A proline in a loop of the target, a DinB family protein from Marinoscillum, was touched by all three helices of the starting minibinder. Every structure and every verdict on binding described here came from computation, and none was measured.

Target sequence: MNRKIQVHYDRLQAGKESLFRQLQPCSEDQLRWKPMGNQWSVLQVLDHLHFAESGSLNYCKKKLLAGDQMPRASLFNSVRMEVYDIILYSRIKIKAPAVVISPSNERNLEEMKSLFDQTSDDLKAFLDEYPDEFLNKGIYKHPMAGRITLPAMVKFFNAHLIHHRHQINRLLHQQA

Starting binder: SKEEQKKRFAEFAQAIIESLNDGGGDPVFASILKSLLRASMEDFLADDDDLSEEEFEVMIALLKPFDP

Backbone model:
């Protein structure tokens, strides 16, 4: 795995391990509890995180088949991605419109951990085989930043995890 | 379809922009987010990448890091 990606992958894994360690003592009722309105349970936040990472990885596997024909990531997109990552790390709450499709609340914590571990292993295998010559390619299509590099995607996964960890902490405190 | 994806993306992004206009949050962060969302709508409309429905739903899900 390239060193530019390795630091972000290792941080991501440590963050996931810390999150599941935090949730381990929680009861199933705590993890499935839904606040009023369209708010998610802890388990739904985990399902969303898994869906986002697994789907992003599958997209990259498809785009890698284009090889040298992959678009380049622009400096403009790189700046947009850095700005968005800063916002995601913050505790700032931004109200979004109601969501038509909600994440699943059906899996328990053990099942979610197994899915996270499987996606982490699949991500590692992809990152280990990723050619250094493609490091500057815009392999990933990010909805807020446009075409970004693979290292920027893995860095984004960290910001995304931290953002939703703030959400999980609020959910757990609401029950305290 | 591609045309439906473009319409759904633009509608969802615009709804977030309108929520930021009505919110009591930090006006500097709200302005930055609106600029990012407008740029994102332009990128999505201009990009000819063929997304499956599953890939499109992942992109929509990534716009949902905002609390509902």
């Amino acid at each position: 795995m390239n060193r530019k990606i390795q630091v972000h992958y290792d941080r991501l894994q440590a963050g996931k391990e810390s999150l599941f360690r935090q949730l381990q003592p929680c009861s199933e009722d705590q993890l499935r509890w839904k606040p009023m309105g369209n708010q998610w349970s802890v388990l739904q936040v985990l399902d969303h995180l898994h869906f986002a990472e697994s789907g992003s990885l599958n997209y990259c596997k498809k785009k890698l088949l284009a090889g040298d024909q992959m678009p380049r990531a622009s400096l403009f997109n790189s700046v947009r991605m850095e700005v968005y990552d800063i916002i995601l790390y913050s505790r700032i709450k931004i109200k979004a419109p109601a969501v038509v499709i909600s994440p699943s609340n059906e899996r328990n914590l053990e099942e979610m951990k197994s899915l996270f571990d499987q996606t982490s292993d699949d991500l590692k295998a992809f990152l280990d085989e990723y050619p250094d010559e493609f490091l500057n390619k815009g392999i990933y299509k990010h909805p807020m930043a446009g075409r970004i590099t693979l290292p920027a995607m893995v860095k984004f996964f960290n910001a995304h995890l931290i953002h939703h960890r703030h959400q999980i902490n609020r959910l757990l405190h609401q029950q305290a | 379809s591609k045309e439906e994806q473009k319409k759904r993306f633009a509608e969802f992004a615009q709804a977030i922009i309108e929520s930021l206009n009505d919110g009591g949050g930090d006006p500097v962060f709200a302005s930055i987010l609106k600029s990012l969302l407008r740029a994102s709508m332009e990128d999505f409309l201009a990009d000819d990448d063929d997304l499956s429905e599953e890939e499109f739903e992942v992109m929509i899900a990534l716009l949902k890091p905002f609390d509902p």

That proline was target Pro143. Around it, binder helix 1 reached target Pro97, helix 2 lay along target Arg80, Tyr84 and Met144, and helix 3 ran from target Tyr59 to His163. Each mutant was built on the current lead, initially this design. Residues below belong to the binder unless assigned to the target.

The mutant carrying E57Y, L62Y, L63N and F66W was predicted to perform far worse than the current lead. Leu62 and Leu63 had both rested on target Pro143. Tyr62 shifted to target His48, Phe51 and Ala52, Asn63 hydrogen-bonded to target Tyr140, and Trp66 lacked the old contact with target Tyr84. Taking both leucines off the proline was a plausible cost.

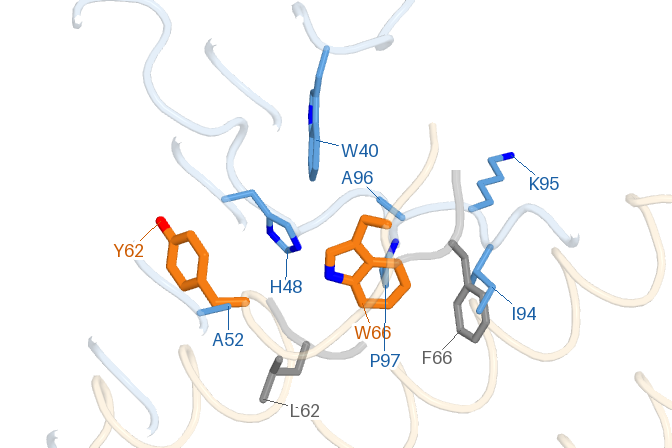
F66W and L62Y near target His48, Ala52 and Ile94, with old side chains gray, new ones orange and target residues blue. In every panel, a dashed line is a polar contact in that particular model; the description keeps to bonds found in a majority of the models.

Introducing L37V, S40V, M59A and P65T sharply lowered predicted affinity. Val40 could not keep serine's hydrogen bond to the target Pro143 backbone, Val37 scarcely reached target Met144, and Ala59 lost target Lys141. Thr65 left target Leu88 but hydrogen-bonded to target His160. The individual effects could not be separated.

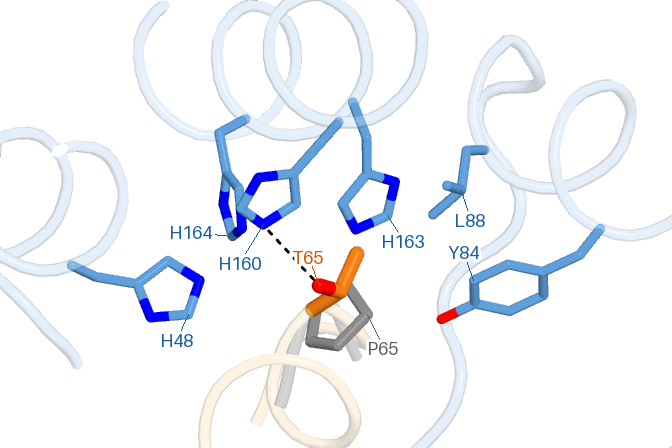
P65T among target Leu88, His160 and His163.

With E57L and P68Q, the modelled association seemed to hold. Leu57 settled against target Ile101, which glutamate had only grazed, while residue 68 stayed at the fringe near target Gln39. Neither substitution was kept.

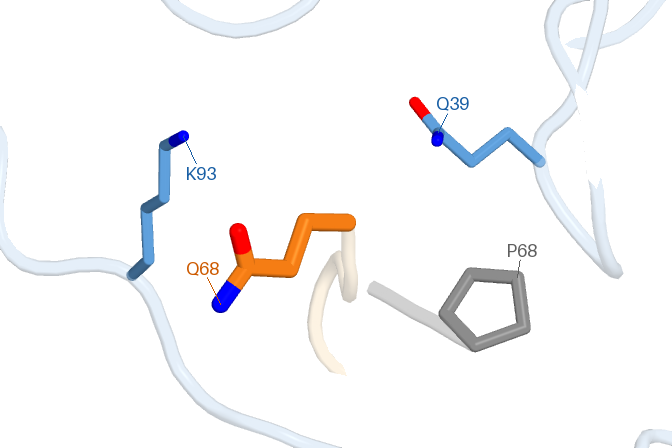
P68Q near target Gln39 and Lys93, with the old binder overlaid on the new pose.

The combination of I16L, E55D, M59F and K64Q was neutral for predicted binding. Leu16 loosened from target Pro97, but much else was preserved. Asp55 still paired with target Lys62, Phe59 still covered target Lys141 and Pro143, and Gln64 kept the hydrogen bond to the target Ile101 backbone.

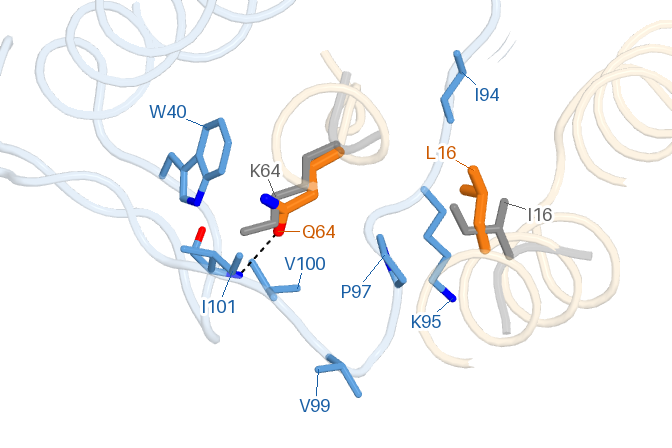
K64Q and I16L beside target Pro97, Val100 and Ile101.

The F12Y, K64Q, P65T and P68Q mutant was predicted to perform better and became the current lead. Tyr12 added target Val100 to the existing Pro97 contact, and Gln64 hydrogen-bonded to the target backbone at Val100 as well as Ile101. Thr65 offered target His160 a hydroxyl, which proline lacks, while Gln68 remained peripheral. The added polar contacts may have helped, but all except F12Y had appeared in mutants that brought no gain, so the credit belonged to the set.

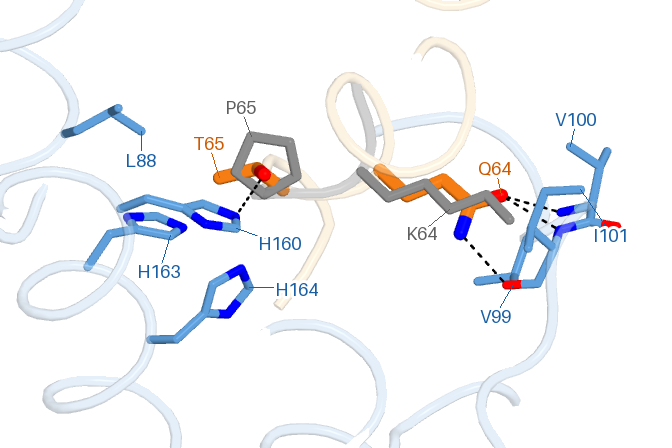
P65T and K64Q with target Val100, Ile101, His160 and His163.

Introducing F66I and D67G raised predicted affinity, and both were carried forward into the current lead. Phe66 had touched target Tyr84, Ile94 and Ala96. The smaller Ile66 packed against just Ile94 of these, and their backbones formed a hydrogen bond. Gly67 made little contact, but Thr65 gained hydrogen bonds to target His48 and His164. Less bulk and a flexible glycine may together have let the helix end settle against the histidines.

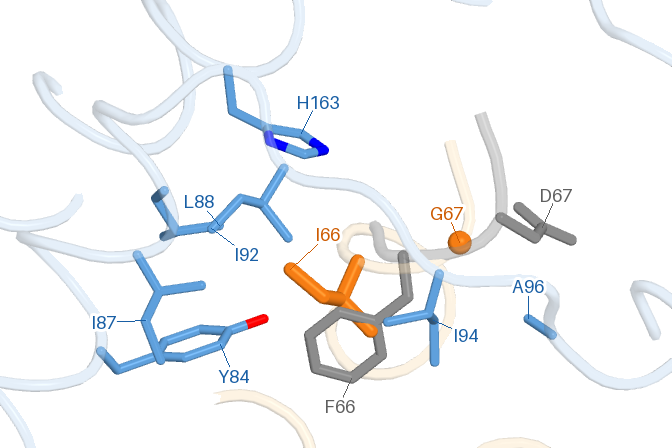
F66I and D67G near target Tyr84, Ile94 and Ala96.

With L51W, E55Y, Q64I and I66N, the modelled association seemed to deteriorate. Ile64 lost glutamine's hydrogen bonds to the target backbone, Asn66 left target Ile94 for Tyr84, and Tyr55 gave up the salt bridge to target Lys62. New contacts from Trp51 and Tyr55 to target Lys141 apparently did not compensate.

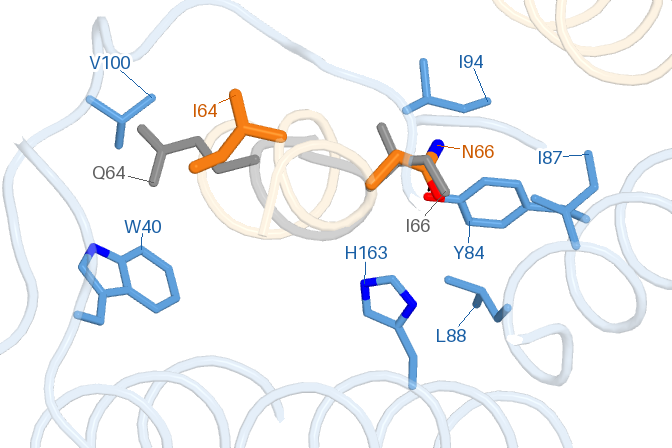
I66N and Q64I with target Trp40, Tyr84, Ile94 and Val100.

Together, D43V, L62T, T65A and Q68I badly hurt predicted binding. Without a hydroxyl, Ala65 lost the hydrogen bonds to target His48, His160 and His164, and Val43 could not pair with target Arg80. Gln68, which in the current lead had come to hydrogen-bond with target Gln167 and Arg170, lost both bonds as isoleucine. Thr62 no longer reached target Ala52. Stripping away so many polar partners probably explained the drop.

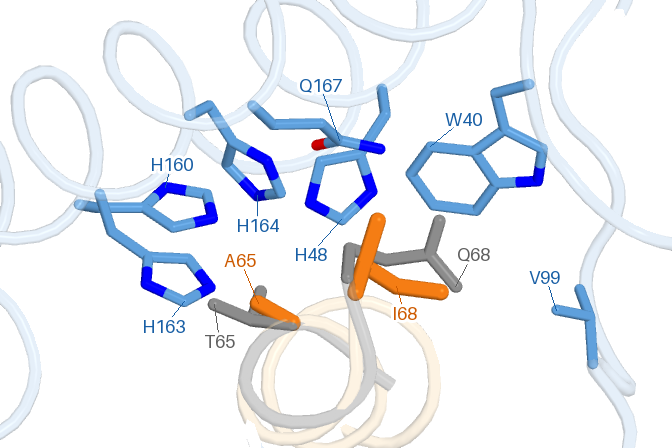
Q68I and T65A among target His48, His160, His164 and Gln167.

The L37V and A61S mutant was predicted to perform on par with the current lead. Val37 still reached target Met144, and Ser61 stayed on target Phe51 while trading target Ile101 for a hydrogen bond to target His48. A new hydrogen bond thus did not guarantee a gain, perhaps because a hydroxyl must give up water to form one.

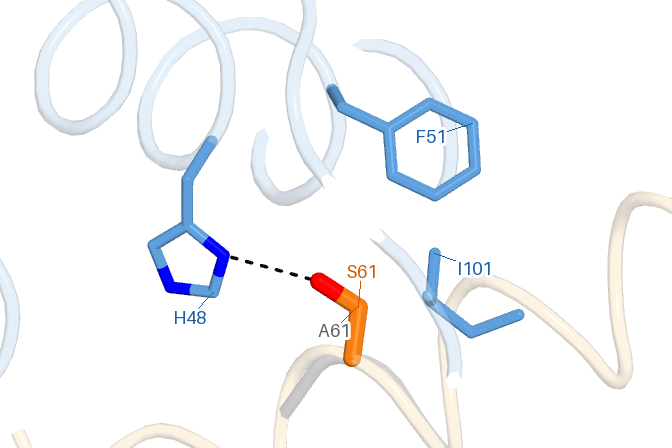
A61S beside target His48, Phe51 and Ile101.

Introducing L36M, S40V, E57L and M59A lowered predicted affinity. Met36 and Leu57 kept their predecessors' partners. Val40, however, lost serine's hydrogen bonds to target Arg80 and the backbone of target Pro143 and Met144, and Ala59 fell short of target Lys141. S40V and M59A had now shared two setbacks, which cast suspicion on the pair without isolating either.

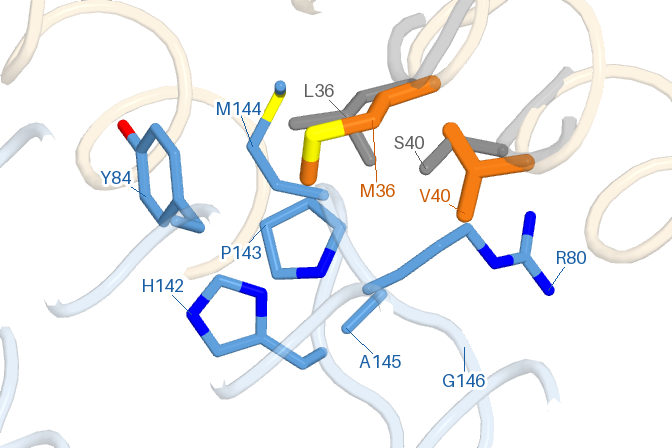
S40V and L36M against target Arg80, Tyr84, Pro143 and Met144.

With I16L and S19K, the modelled association appeared unchanged. Leu16 stayed on target Pro97, and Lys19 replaced a hydrogen bond to the target Lys95 backbone with packing along target Lys95 to Pro97. A bond that Tyr12 made to the target Ala98 backbone in the current lead also vanished, suggesting that it was dispensable.

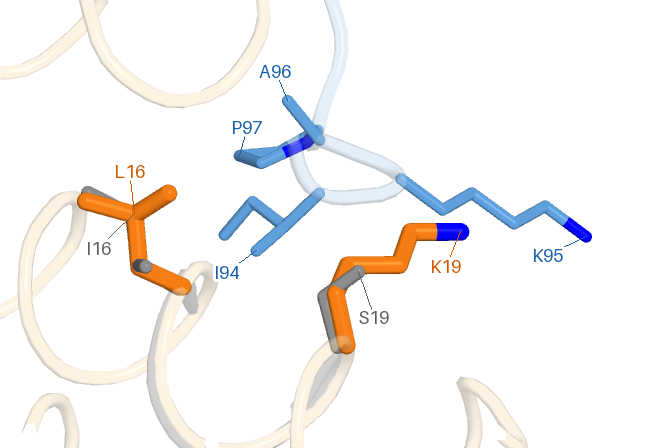
S19K and I16L along target Lys95, Ala96 and Pro97.

The A15H, D43P, E57A and I60D substitutions greatly hurt predicted binding. Pro43 lost the salt bridge to target Arg80, residues 57, 60 and 61 all came off target Ile101, and His15 only skimmed target Pro97. Proline tends to disrupt helices and aspartate suits a nonpolar neighbour poorly, so both shape and chemistry may have suffered.

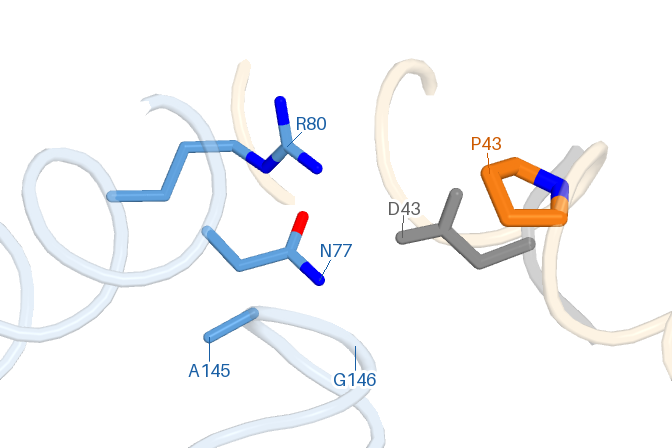
D43P near target Asn77, Arg80 and Gly146.

The S31G and L36F mutant was computed to perform about as well as the current lead. Residue 31 had no lasting target contact in either form. Phe36 kept target Arg80 and Met144 and exchanged target Tyr84 for Val83, suggesting room for different hydrophobic shapes.

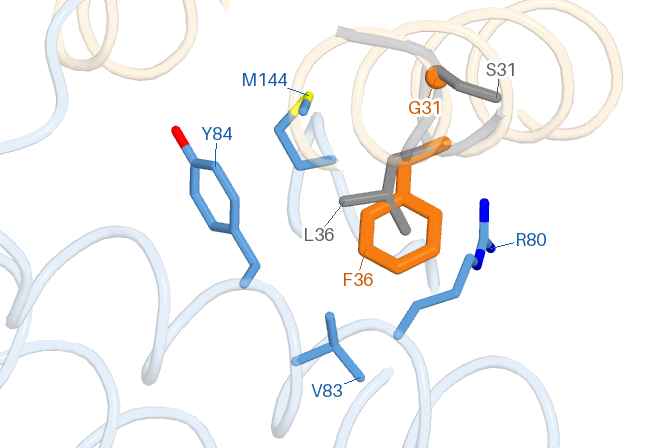
L36F and S31G with target Arg80, Val83, Tyr84 and Met144.

Introducing I16Y, E57L, V58F and L62V reduced the expected affinity. Residues 16, 57 and 62 kept their partners, while Phe58 spread beyond target Phe51 and Gly55 to Ser56, Tyr59 and Tyr140. Nearby, Met59 lost target Pro143 and Ala61 lost target Ile101. The ring may have displaced its neighbours, though the contacts did not settle the cause.

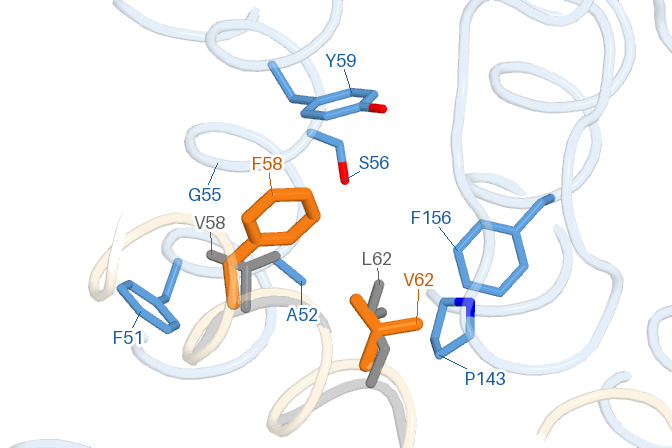
L62V and V58F among target Phe51, Tyr59, Pro143 and Phe156.

With S52T and E57L, the computed association seemed to hold. Residue 52 stayed clear of the target, and Leu57 leaned on target Ile101 as glutamate had. This second neutral result made E57L an unlikely culprit in the poorer mutants that contained it.

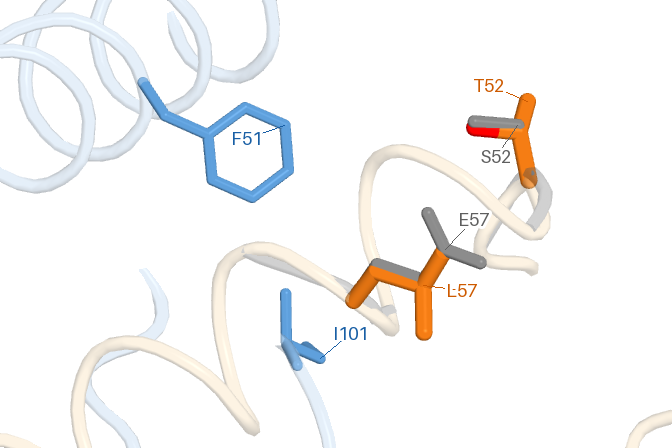
E57L and S52T with target Phe51 and Ile101.

The set of F9L, S40R, E54Q and I60V hurt predicted binding. Leu9 no longer reached target Pro143. Arg40 lay along target Pro143 to Gly146 without serine's hydrogen bonds, and Ala39 and Asp43 both lost target Arg80, possibly because the new arginine crowded or repelled it. Contacts at positions 54 and 60 were unchanged.

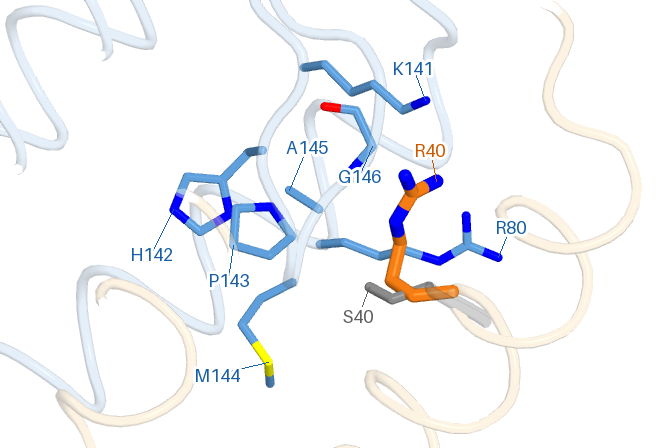
S40R beside target Arg80 and the stretch from Lys141 to Gly146.

The F29L and D43N mutant was predicted to match the current lead. Leu29 still covered target Ile87 and Ile92, while Asn43 gave up the salt bridge to target Arg80. That bridge therefore looked expendable, and its loss alone was unlikely to explain the large drops in the mutants containing D43V or D43P.

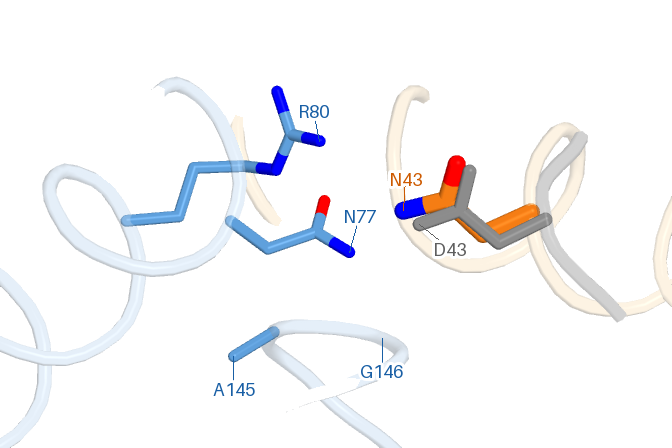
D43N near target Asn77, Arg80 and Ala145.

Introducing F9L, I16R, L51D and V58W steeply lowered predicted affinity. Leu9 again lost target Pro143, and Asp51 abandoned leucine's contact with target Tyr59, although Arg16 stayed on target Pro97. Trp58 touched the same broad patch as Phe58 had, and once more the wider contact came with a poorer result. Lost hydrophobic packing and excess bulk were both plausible causes.

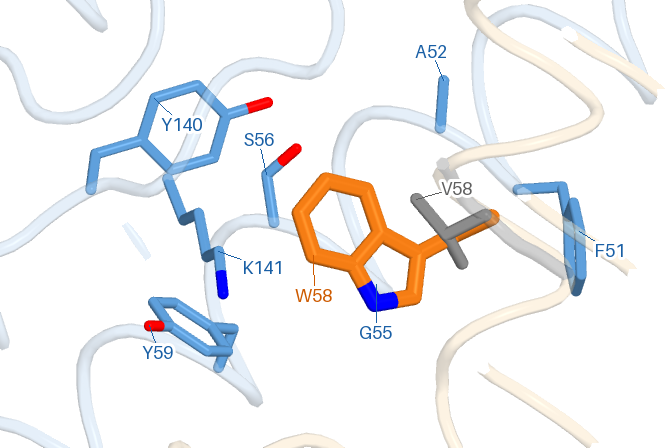
V58W against target Phe51, Gly55, Tyr59 and Tyr140.

The best design overall carried F12Y, K64Q, P65T, F66I, D67G and P68Q. It was predicted to bind far better than the start, and its interface was modelled with confidence.

Final binder: SKEEQKKRFAEYAQAIIESLNDGGGDPVFASILKSLLRASMEDFLADDDDLSEEEFEVMIALLQTIGQ

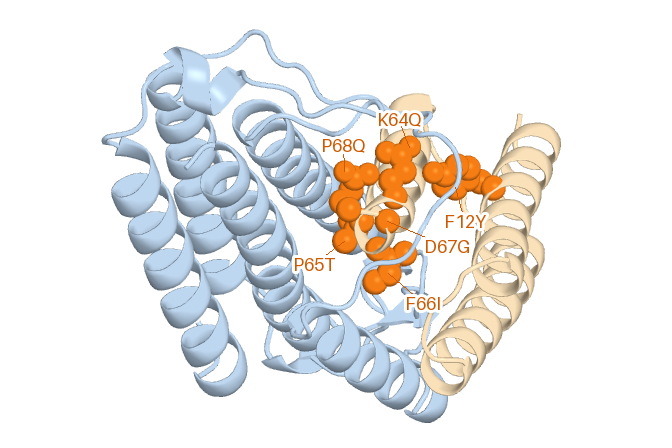
The whole final complex, with the target pale blue, the binder pale orange and side chains that differ from the start as orange spheres.

The predictions favored a binder whose C-terminal end matched the target's polar groups. Gln64 hydrogen-bonded to the backbone of target Val100 and Ile101, Thr65 to target His48, His160 and His164, and Gln68 to target Gln167 and Arg170. Between them, hydrophobic Ile66 lay on target Ile94, followed by a glycine. These residues arrived in groups, as did Tyr12 against target Pro97 and Val100, so their separate contributions remained uncertain.

Around target Pro143 and Met144, the favored pattern was hydrophobic cover from Phe9, Met59, Leu62 and Leu63, with a small hydrogen-bonding serine at 40. Nearby, it included a compact valine at 58 and Leu51 on target Tyr59. Asp47 and Asp49 paired with target Lys141, Arg147 and Lys63, but were never varied.

Positions 16, 19, 29, 36, 37, 57 and 61 tolerated some substitution, and 43 accepted asparagine. The predictions disfavored combinations that removed the hydrogen-bonding side chains at 40, 64 or 65, shortened Phe9 or Met59, replaced Leu62, put a large ring at 58 or proline at 43, or placed aspartate or asparagine at the hydrophobic positions 51, 60, 63 or 66.